# Mutating a minibinder against an HPF/RaiA family protein

The target was an HPF/RaiA family ribosome-associated protein from Alteromonadaceae.

Target sequence: MDYNITESDFSLSPHQTDIIDTRMGLSLSRFANLIAKCDLTFTNNTQQEPDLPVKCKIHILLHAGHEIEIEDHARELELCFSQAVARAKRSIERHLKHHRGPRLGSSMTTRT

Starting binder: SEEERLEELIRQYLQLIQMVAEKYREAEEEGNEAAMRDLKDLLRKGVRAHRRFVRALRRYRNQ

Folding the sequences together gives this model.
């Protein structure tokens, strides 16, 4: 899976990069064949939100042309990215449910 | 070609990452903390190698 990391007034440590790589592997690697592009952006948000100085943006373009954009804020990078990638995963899963066609659910309320 | 070799390595390491991630989820369901730790370390190393090949391919194409 190809993803790009951009830092805006922010410097990622090797340890933080390892956390990002591991989380991408755990959460999104199973969708790699669906993902045409994935951009991760980490920004120093201190001026806008002093209590939540880390901003994380995940932009995913699927091969089908569907775009997913997640933005999250937190005190620490690890939390911010963990929250953002979980939301990205759920967005992809939601897209796949709609792409599979009609809902298969039926009413199971009928009883004697 | 070097391009084809890098493309093959990228594909192979992605498959490895996907297998390791699945094994991690299985270990998590079982509560096997030792396996989770080992699989997470393997996953980290696999992802690093995969990204190195992706960057190498990008550099090759830009020469």
């Amino acid at each position: 899976m190809d993803y790009n990391i951009t830092e805006s007034d922010f410097s990622l440590s090797p340890h933080q990069t390892d956390i990002i790589d591991t989380r991408m592997g755990l959460s999104l690697s199973r969708f790699a064949n669906l993902i045409a592009k994935c951009d991760l952006t980490f920004t120093n948000n201190t001026q806008q939100e002093p209590d939540l100085p880390v901003k994380c943006k995940i932009h995913i373009l699927l091969h089908a042309g569907h775009e997913i954009e997640i933005e999250d804020h937190a005190r620490e990078l690890e939390l911010c990215f963990s929250q953002a990638v979980a939301r990205a995963k759920r967005s992809i899963e939601r897209h796949l449910k709609h792409h599979r066609g009609p809902r298969l659910g039926s009413s199971m309320t009928t009883r004697t | 070609s070097e391009e084809e070799r890098l493309e093959e390595l990228i594909r192979q390491y992605l498959q490895l990452i996907q297998m390791v991630a699945e094994k991690y989820r299985e270990a998590e369901e079982e509560g096997n903390e030792a396996a989770m730790r080992d699989l997470k370390d393997l996953l980290r190393k696999g992802v690093r190698a995969h990204r190195r090949f992706v960057r190498a391919l990008r550099r090759y194409r830009n020469q």

All structures and binding changes here came from a computational model assessing predicted interfaces, not from measurements.

## Ala21→Arg/Arg25→Glu/Arg58→Lys

In the binder's first helix, Ala21 rested on target Leu26 and Arg25 hydrogen-bonded to that residue's backbone. In the second, Arg58 formed a salt bridge with target Asp2. Predicted affinity rose, and this candidate became the baseline.

Arg21 reached both Leu26 and Arg30 of the target, while Lys58 kept the Asp2 bridge. Glu25 paired with target Arg30, perhaps offsetting the positive charge brought in by Arg21.

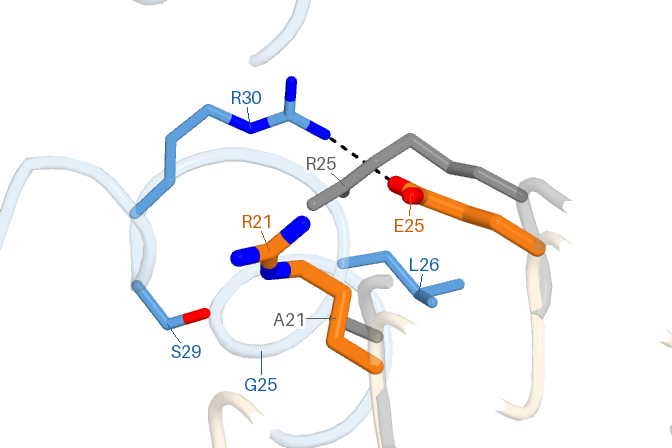
Ala21→Arg/Arg25→Glu near target Leu26 and Arg30, with old side chains gray, new ones orange and target residues blue. Throughout, dashed lines are the polar contacts of just the one model drawn; some don't hold up in repeat predictions, and the text doesn't count them.

## Val47→Arg/His50→Arg

In the second helix, Val47 touched target Tyr3 and Asp21, and His50 lay against target Met1, hydrogen-bonding to its backbone. Predicted affinity fell sharply.

The model could not place the binder reliably. Two long, charged side chains may have crowded a closely fitted patch.

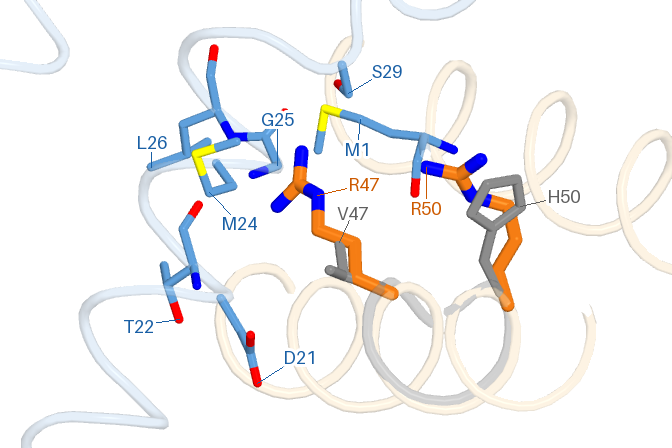
Val47→Arg/His50→Arg overlaid on the baseline pose, with target Met1, Asp21 and Gly25.

## Lys40→Ile/Arg48→Ser

Lys40 leaned on target Thr22, and Arg48 bridged target Asp18 and Asp21. This candidate was less likely to bind, by the model.

Ile40 still met Thr22, but Ser48 found no lasting partner. The binder shifted, losing contacts made by its Val47, His50 and Arg51. Serine cannot span two carboxylates as arginine can, which was a plausible cause.

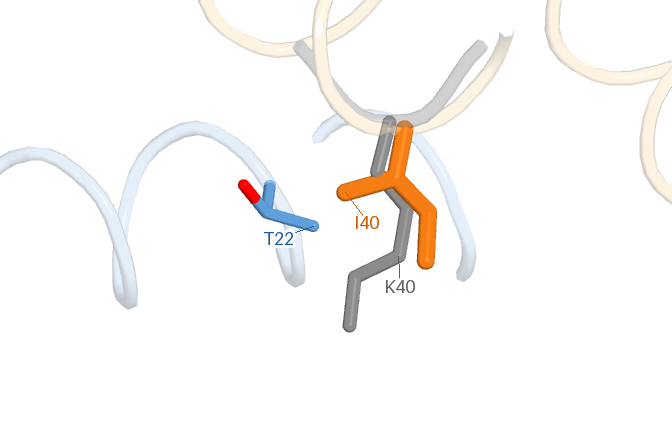
Lys40→Ile beside target Thr22.

## Arg21→Ile/Tyr24→Leu

Both first-helix residues covered target Leu26, and Arg21 also touched target Arg30. Predicted affinity dropped steeply.

No dependable pose emerged. Aliphatic side chains might seem natural partners for leucine, but these may have lacked the reach of arginine or the broad face of tyrosine.

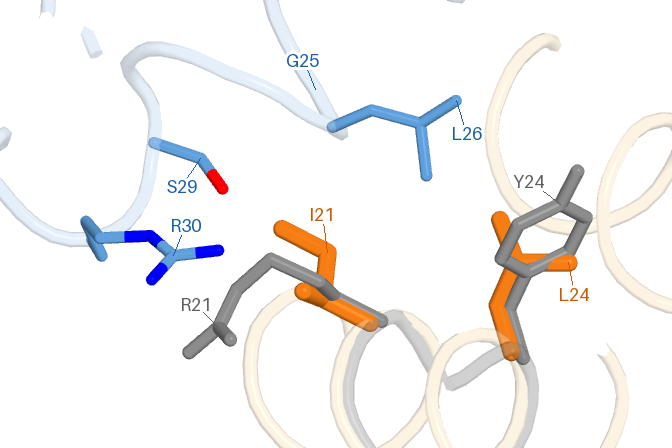
Arg21→Ile/Tyr24→Leu overlaid on the baseline pose, near target Leu26 and Arg30.

## Arg44→Leu/His50→Lys

Arg44 formed a salt bridge with target Asp18, while His50 held the backbone of target Met1. By the model, binding became much less likely.

The binder's position was uncertain. Leucine could not pair with an aspartate, and flexible lysine may have been a poor backbone partner.

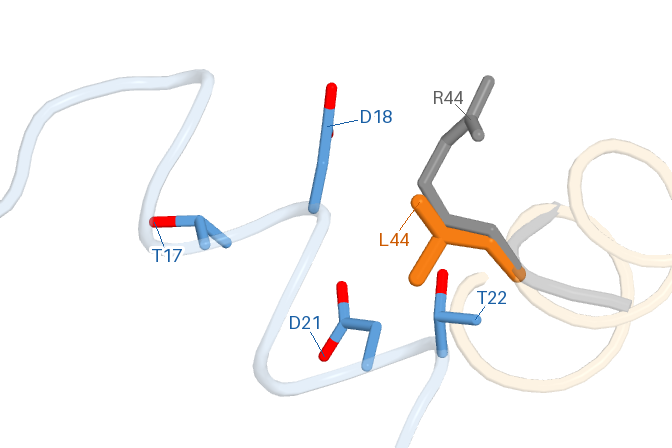
Arg44→Leu overlaid on the baseline pose, near target Asp18, Asp21 and Thr22.

## Val47→His/Arg48→Asn

Val47 sat against target Tyr3 and Asp21, and its neighbor Arg48 paired with target Asp18 and Asp21. The result was a large fall in predicted affinity.

The model settled on no convincing complex. Removing the positive charge while putting a bulkier, polar ring beside it probably disrupted the middle of the interface.

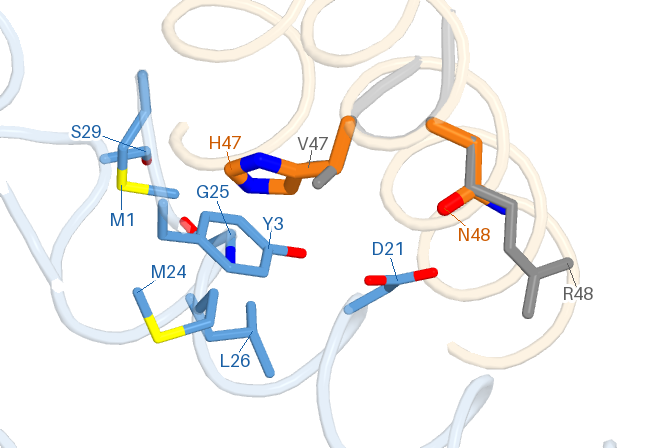
Val47→His/Arg48→Asn overlaid on the baseline pose, with target Tyr3 and Asp21.

## Glu25→Gly/His50→Asn

Glu25 had the salt bridge to target Arg30, and His50 both touched target Met1 and bonded to its backbone. Predicted affinity rose, making this the new baseline.

Gly25 made no regular contact, so that bridge was evidently dispensable. Asn50 kept the backbone hydrogen bond with a smaller side chain. Binder Gln18 traded its bond to the backbone of target Ser29 for one to the side chain, and also met Arg30. Binder Arg51 gave up its bridge to target Asp21 and settled against Asp2. These small adjustments may explain the gain, though neither mutation was tested alone.

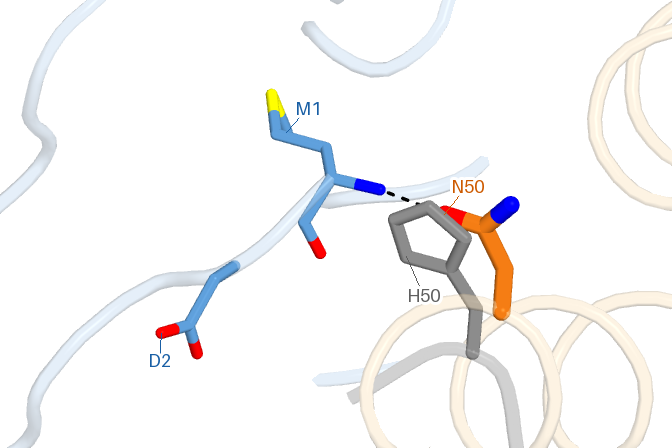
His50→Asn beside target Met1 and Asp2.

## Leu14→Ser/Arg21→Ala

Leu14 made a hydrophobic contact with target Ala32, and Arg21 lay across target Leu26 and Arg30. This candidate was far less likely to bind, by the model.

Both small replacements only grazed the target, and the binder shifted, breaking the bond from its Gln18 to target Ser29. Shrinking two side chains probably loosened the first helix, although the starting design had held a pose with Ala21.

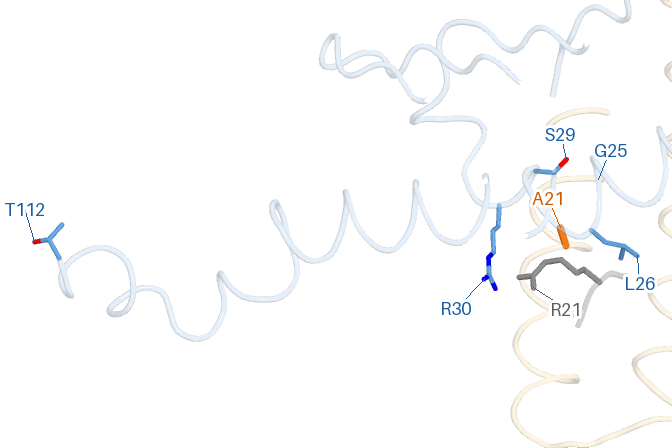
Arg21→Ala near target Gly25, Leu26, Ser29 and Arg30.

## Arg48→Glu/Arg51→Ser

Arg48 engaged target Asp18 and Asp21. Arg51 bridged target Asp2 and hydrogen-bonded to the backbone of target Tyr3. Predicted affinity fell a long way.

No trustworthy pose remained. Glutamate would be expected to repel the two aspartates, and serine was probably too short to replace either bond from Arg51.

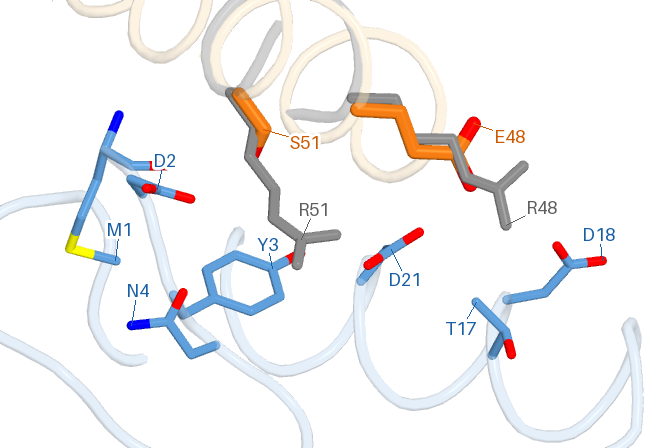
Arg48→Glu/Arg51→Ser overlaid on the baseline pose, with target Asp2, Tyr3, Asp18 and Asp21.

## Leu43→Ala/Arg48→Lys

Leu43 covered Gly25 and Leu26 on the target helix, and Arg48 held target Asp18 and Asp21. The model rated binding much less likely.

It found no reliable arrangement, even with the charge conserved. Lysine lacks arginine's broad hydrogen-bonding group, and alanine may have left a gap over the glycine. Either could have been responsible.

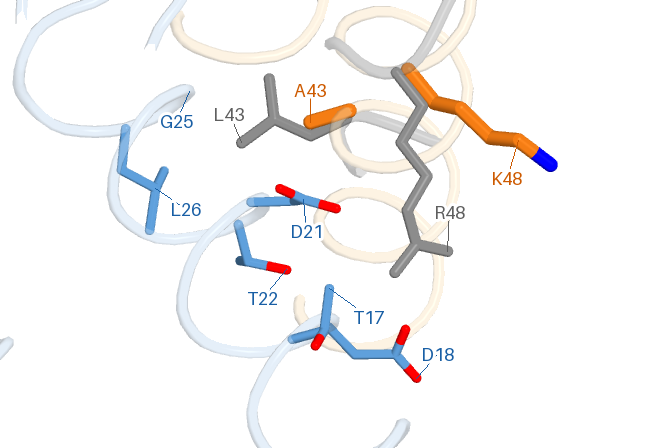
Leu43→Ala/Arg48→Lys overlaid on the baseline pose, with target Asp18, Asp21, Gly25 and Leu26.

## Leu43→Arg/Arg55→Ser/Lys58→Ile

Leu43 rested on target Gly25 and Leu26. Arg55 and Lys58 both paired with target Asp2, and Arg55 also bonded to the backbone of target Tyr3. Predicted affinity fell heavily.

The binder adopted a different pose, with Arg43 brushing target His15, Ser55 free and Ile58 making only glancing contacts. Charging a nonpolar contact while removing two partners of Asp2 likely undermined the original arrangement.

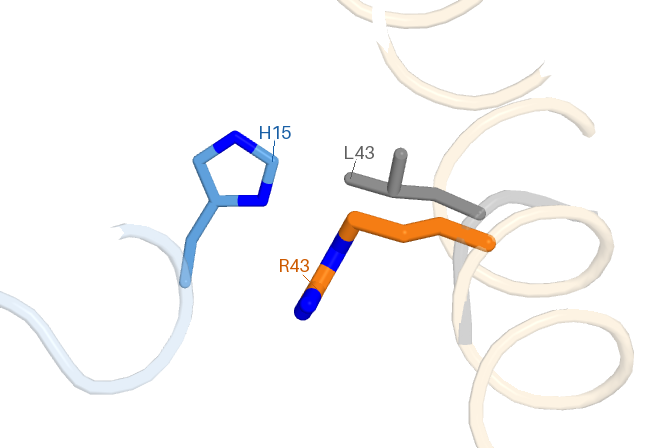
Leu43→Arg near target His15, with the previous binder overlaid on the new pose.

## Arg21→Ile/Tyr24→Leu/Lys58→Arg

Arg21 and Tyr24 shared target Leu26, and Lys58 bridged target Asp2. Binding was far less likely, by the model.

The pose could not be determined. Arg58 had paired with Asp2 in the starting design, so suspicion fell on Ile21 and Leu24, which had already fared badly together.

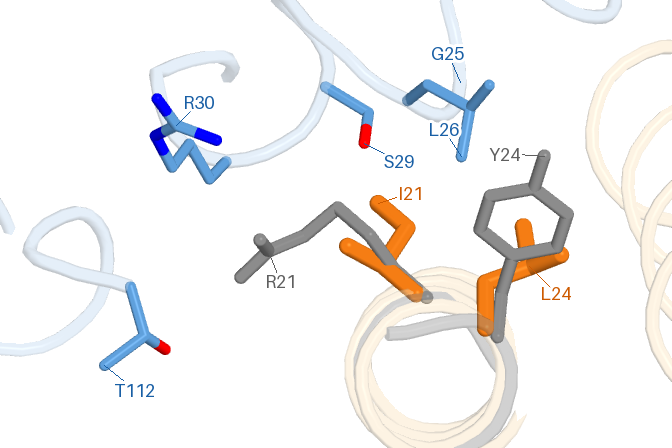
Arg21→Ile/Tyr24→Leu overlaid on the baseline pose, with target Gly25, Leu26, Ser29 and Arg30.

## Arg21→Glu/Asn50→His

Arg21 touched target Leu26 and sat near the like charge of target Arg30, while Asn50 bonded to the backbone of target Met1. Predicted affinity declined sharply.

The model offered no credible pose, although glutamate might have been expected to attract Arg30. Since His50 had served in earlier baselines, Glu21 was the likelier culprit, perhaps because it covered Leu26 poorly.

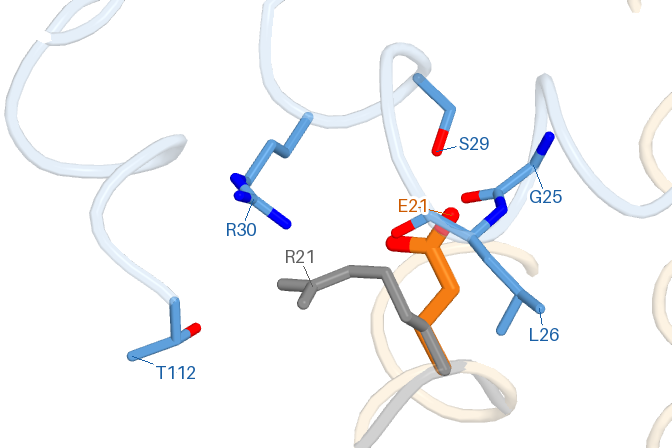
Arg21→Glu overlaid on the baseline pose, near target Leu26 and Arg30.

## Gln15→Ser/Lys40→Arg/Leu43→Tyr

Gln15 had no consistent partner, Lys40 touched target Thr22, and Leu43 lay over target Gly25 and Leu26. A large drop in predicted affinity followed.

Ser15 stayed free, while Arg40 and Tyr43 each spread across target Thr22 and Leu26. The binder shifted and made new polar contacts, but its Leu14 left target Ala32 and its Gln18 left target Ser29 and Arg30. The added bulk may have levered the first helix out of place.

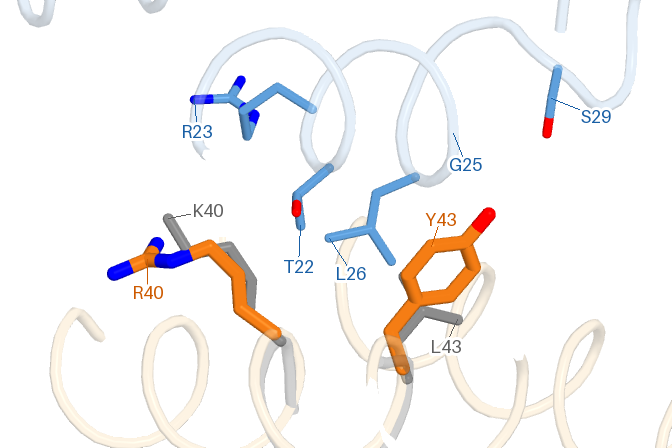
Lys40→Arg/Leu43→Tyr near target Thr22, Gly25 and Leu26, with the previous binder overlaid on the new pose.

## Lys40→Glu/Val47→Ala/Arg55→Ala

Lys40 met target Thr22, Val47 met target Tyr3 and Asp21, and Arg55 held target Asp2 and the Tyr3 backbone. The candidate came out much less likely to bind, by the model.

In a changed pose, Glu40 formed a salt bridge with target Arg23, but neither alanine kept a contact. The new bridge apparently could not make up for losses along the second helix.

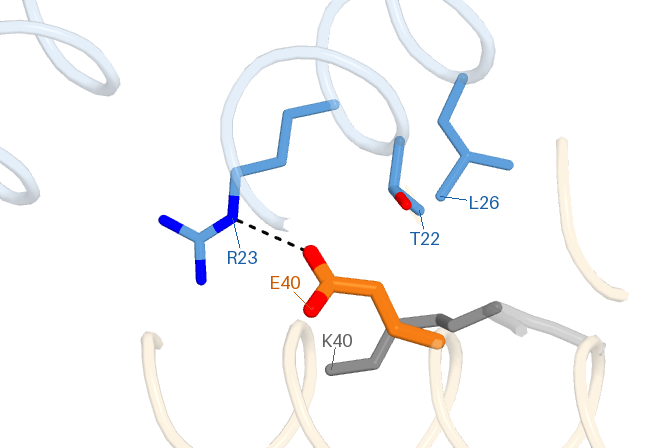
Lys40→Glu near target Thr22, Arg23 and Leu26.

## Arg48→Tyr/Val54→Asn

Arg48 paired with target Asp18 and Asp21, and Val54 rested on target Met1 and Asp2. Predicted affinity fell substantially.

Asn54 kept both neighbors, but Tyr48 made no stable contact. Binder Arg51 abandoned target Asp2 for Asp21, as though filling the vacancy. This suggested that Arg48 also freed Arg51 to engage the target's N-terminus.

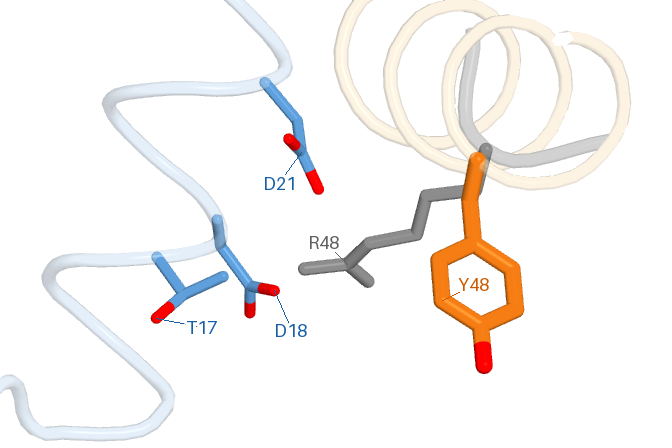
Arg48→Tyr near target Thr17, Asp18 and Asp21.

## Lys40→Ala/Leu43→Val

Lys40 leaned on target Thr22 and, one helical turn along, Leu43 covered target Gly25 and Leu26. Predicted affinity rose, and both mutations entered the baseline.

Ala40 only skimmed Thr22, while Val43 kept both of leucine's contacts. Target Asp21 was now touched by binder Arg44 in place of Val47. Smaller side chains may have let the helices sit together more comfortably, with valine preserving the nonpolar cover.

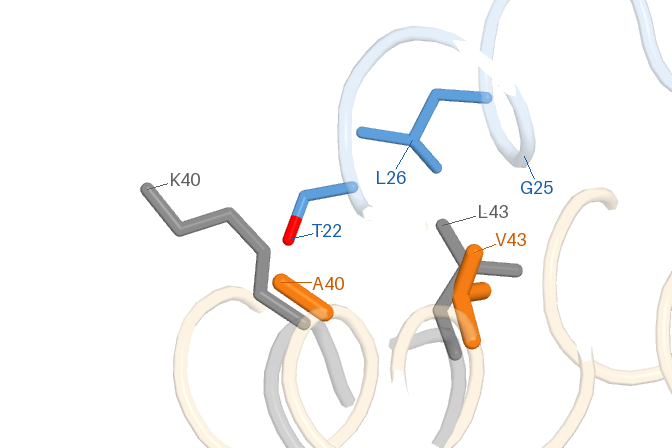
Lys40→Ala/Leu43→Val against target Thr22, Gly25 and Leu26.

## Arg21→Val/Ala40→Gln/Arg55→Tyr

Arg21 spanned target Leu26 and Arg30, Ala40 grazed target Thr22, and Arg55 held target Asp2 and the Tyr3 backbone. By the model, this candidate was less likely to bind.

Val21 kept only Leu26, Gln40 rested on Thr22, and Tyr55 just brushed target Tyr3 and Asn4. Binder Gln18 lost its bond to target Ser29, and binder Arg44 its bridge to target Asp18. The lost polar interactions probably outweighed the added packing.

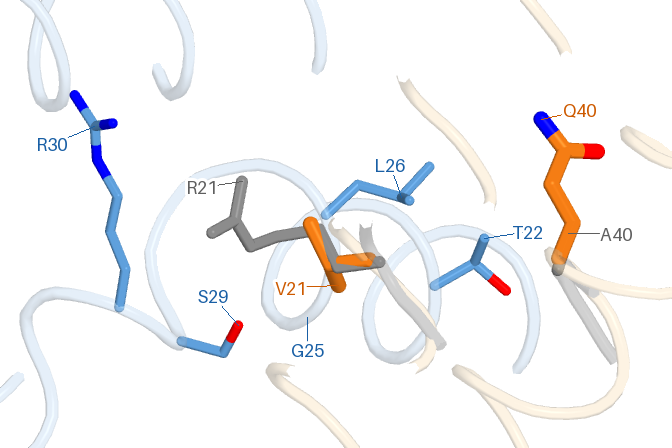
Arg21→Val/Ala40→Gln near target Thr22, Leu26 and Arg30.

## Leu14→His/Val43→Leu/Arg51→Thr

Leu14 touched target Ala32, Val43 covered target Gly25 and Leu26, and Arg51 gripped target Asp2 and Tyr3. Predicted affinity fell steeply.

The binder took another pose, in which His14 and Thr51 had no regular partners and Leu43 touched only Leu26. Earlier baselines had carried Leu43, so the other two mutations were the likelier cause.

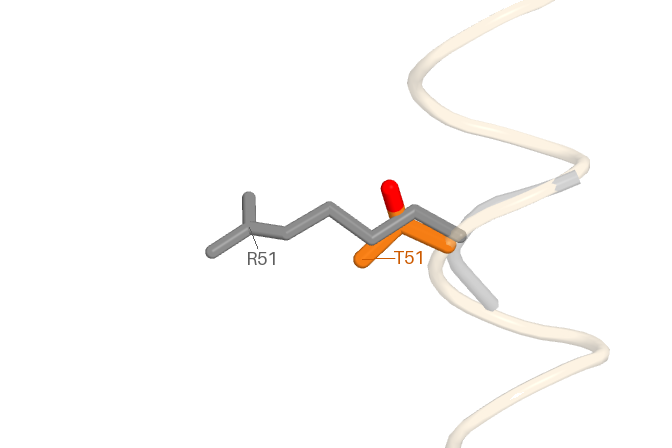
Arg51→Thr with the previous binder overlaid on the new pose and no target residue close enough to show.

## What this target wants from a binder

The best design was the Lys40→Ala/Leu43→Val candidate, which differed from the start by Ala21→Arg/Arg25→Gly/Lys40→Ala/Leu43→Val/His50→Asn/Arg58→Lys. Its predicted affinity was far higher, and its interface was modelled with confidence.

Final binder: SEEERLEELIRQYLQLIQMVREKYGEAEEEGNEAAMRDLADLVRKGVRANRRFVRALKRYRNQ

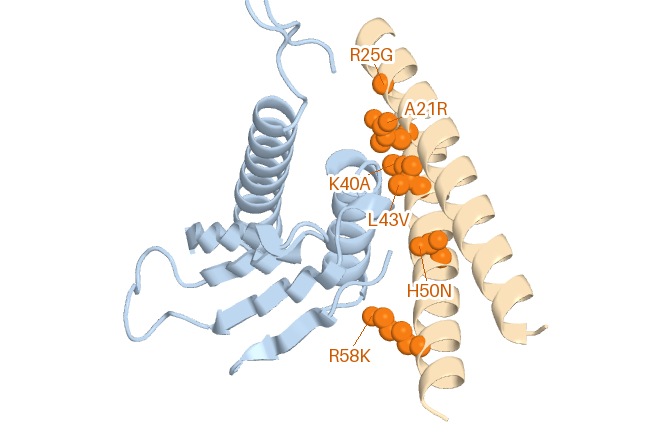
The final complex, with the target pale blue, the binder pale orange and side chains that differ from the start as orange spheres.

The predictions favored a row of positive side chains on the binder's second helix. Arg44 and Arg48 served target Asp18 and Asp21, while Arg51, Arg55 and Lys58 surrounded target Asp2, with those two arginines also bonding to the Tyr3 backbone. Every candidate that replaced one of these four arginines fared worse, though always alongside other mutations.

Between the charges, the model preferred compact binder residues: Ala40 by target Thr22, Val43 over Gly25 and Leu26, Val47 on Tyr3, Asn50 at the Met1 backbone, and Val54 on Met1 and Asp2. On the first helix, it favored Leu14 on target Ala32, Gln18 bonding to Ser29, and the long Arg21 and aromatic Tyr24 over Leu26. Binder position 25 needed no contact.

The predictions argued against neutral or acidic replacements facing the target's aspartates, bulky or charged residues at binder positions 43 and 47, long cations at 50, and trading established contacts for a single new salt bridge.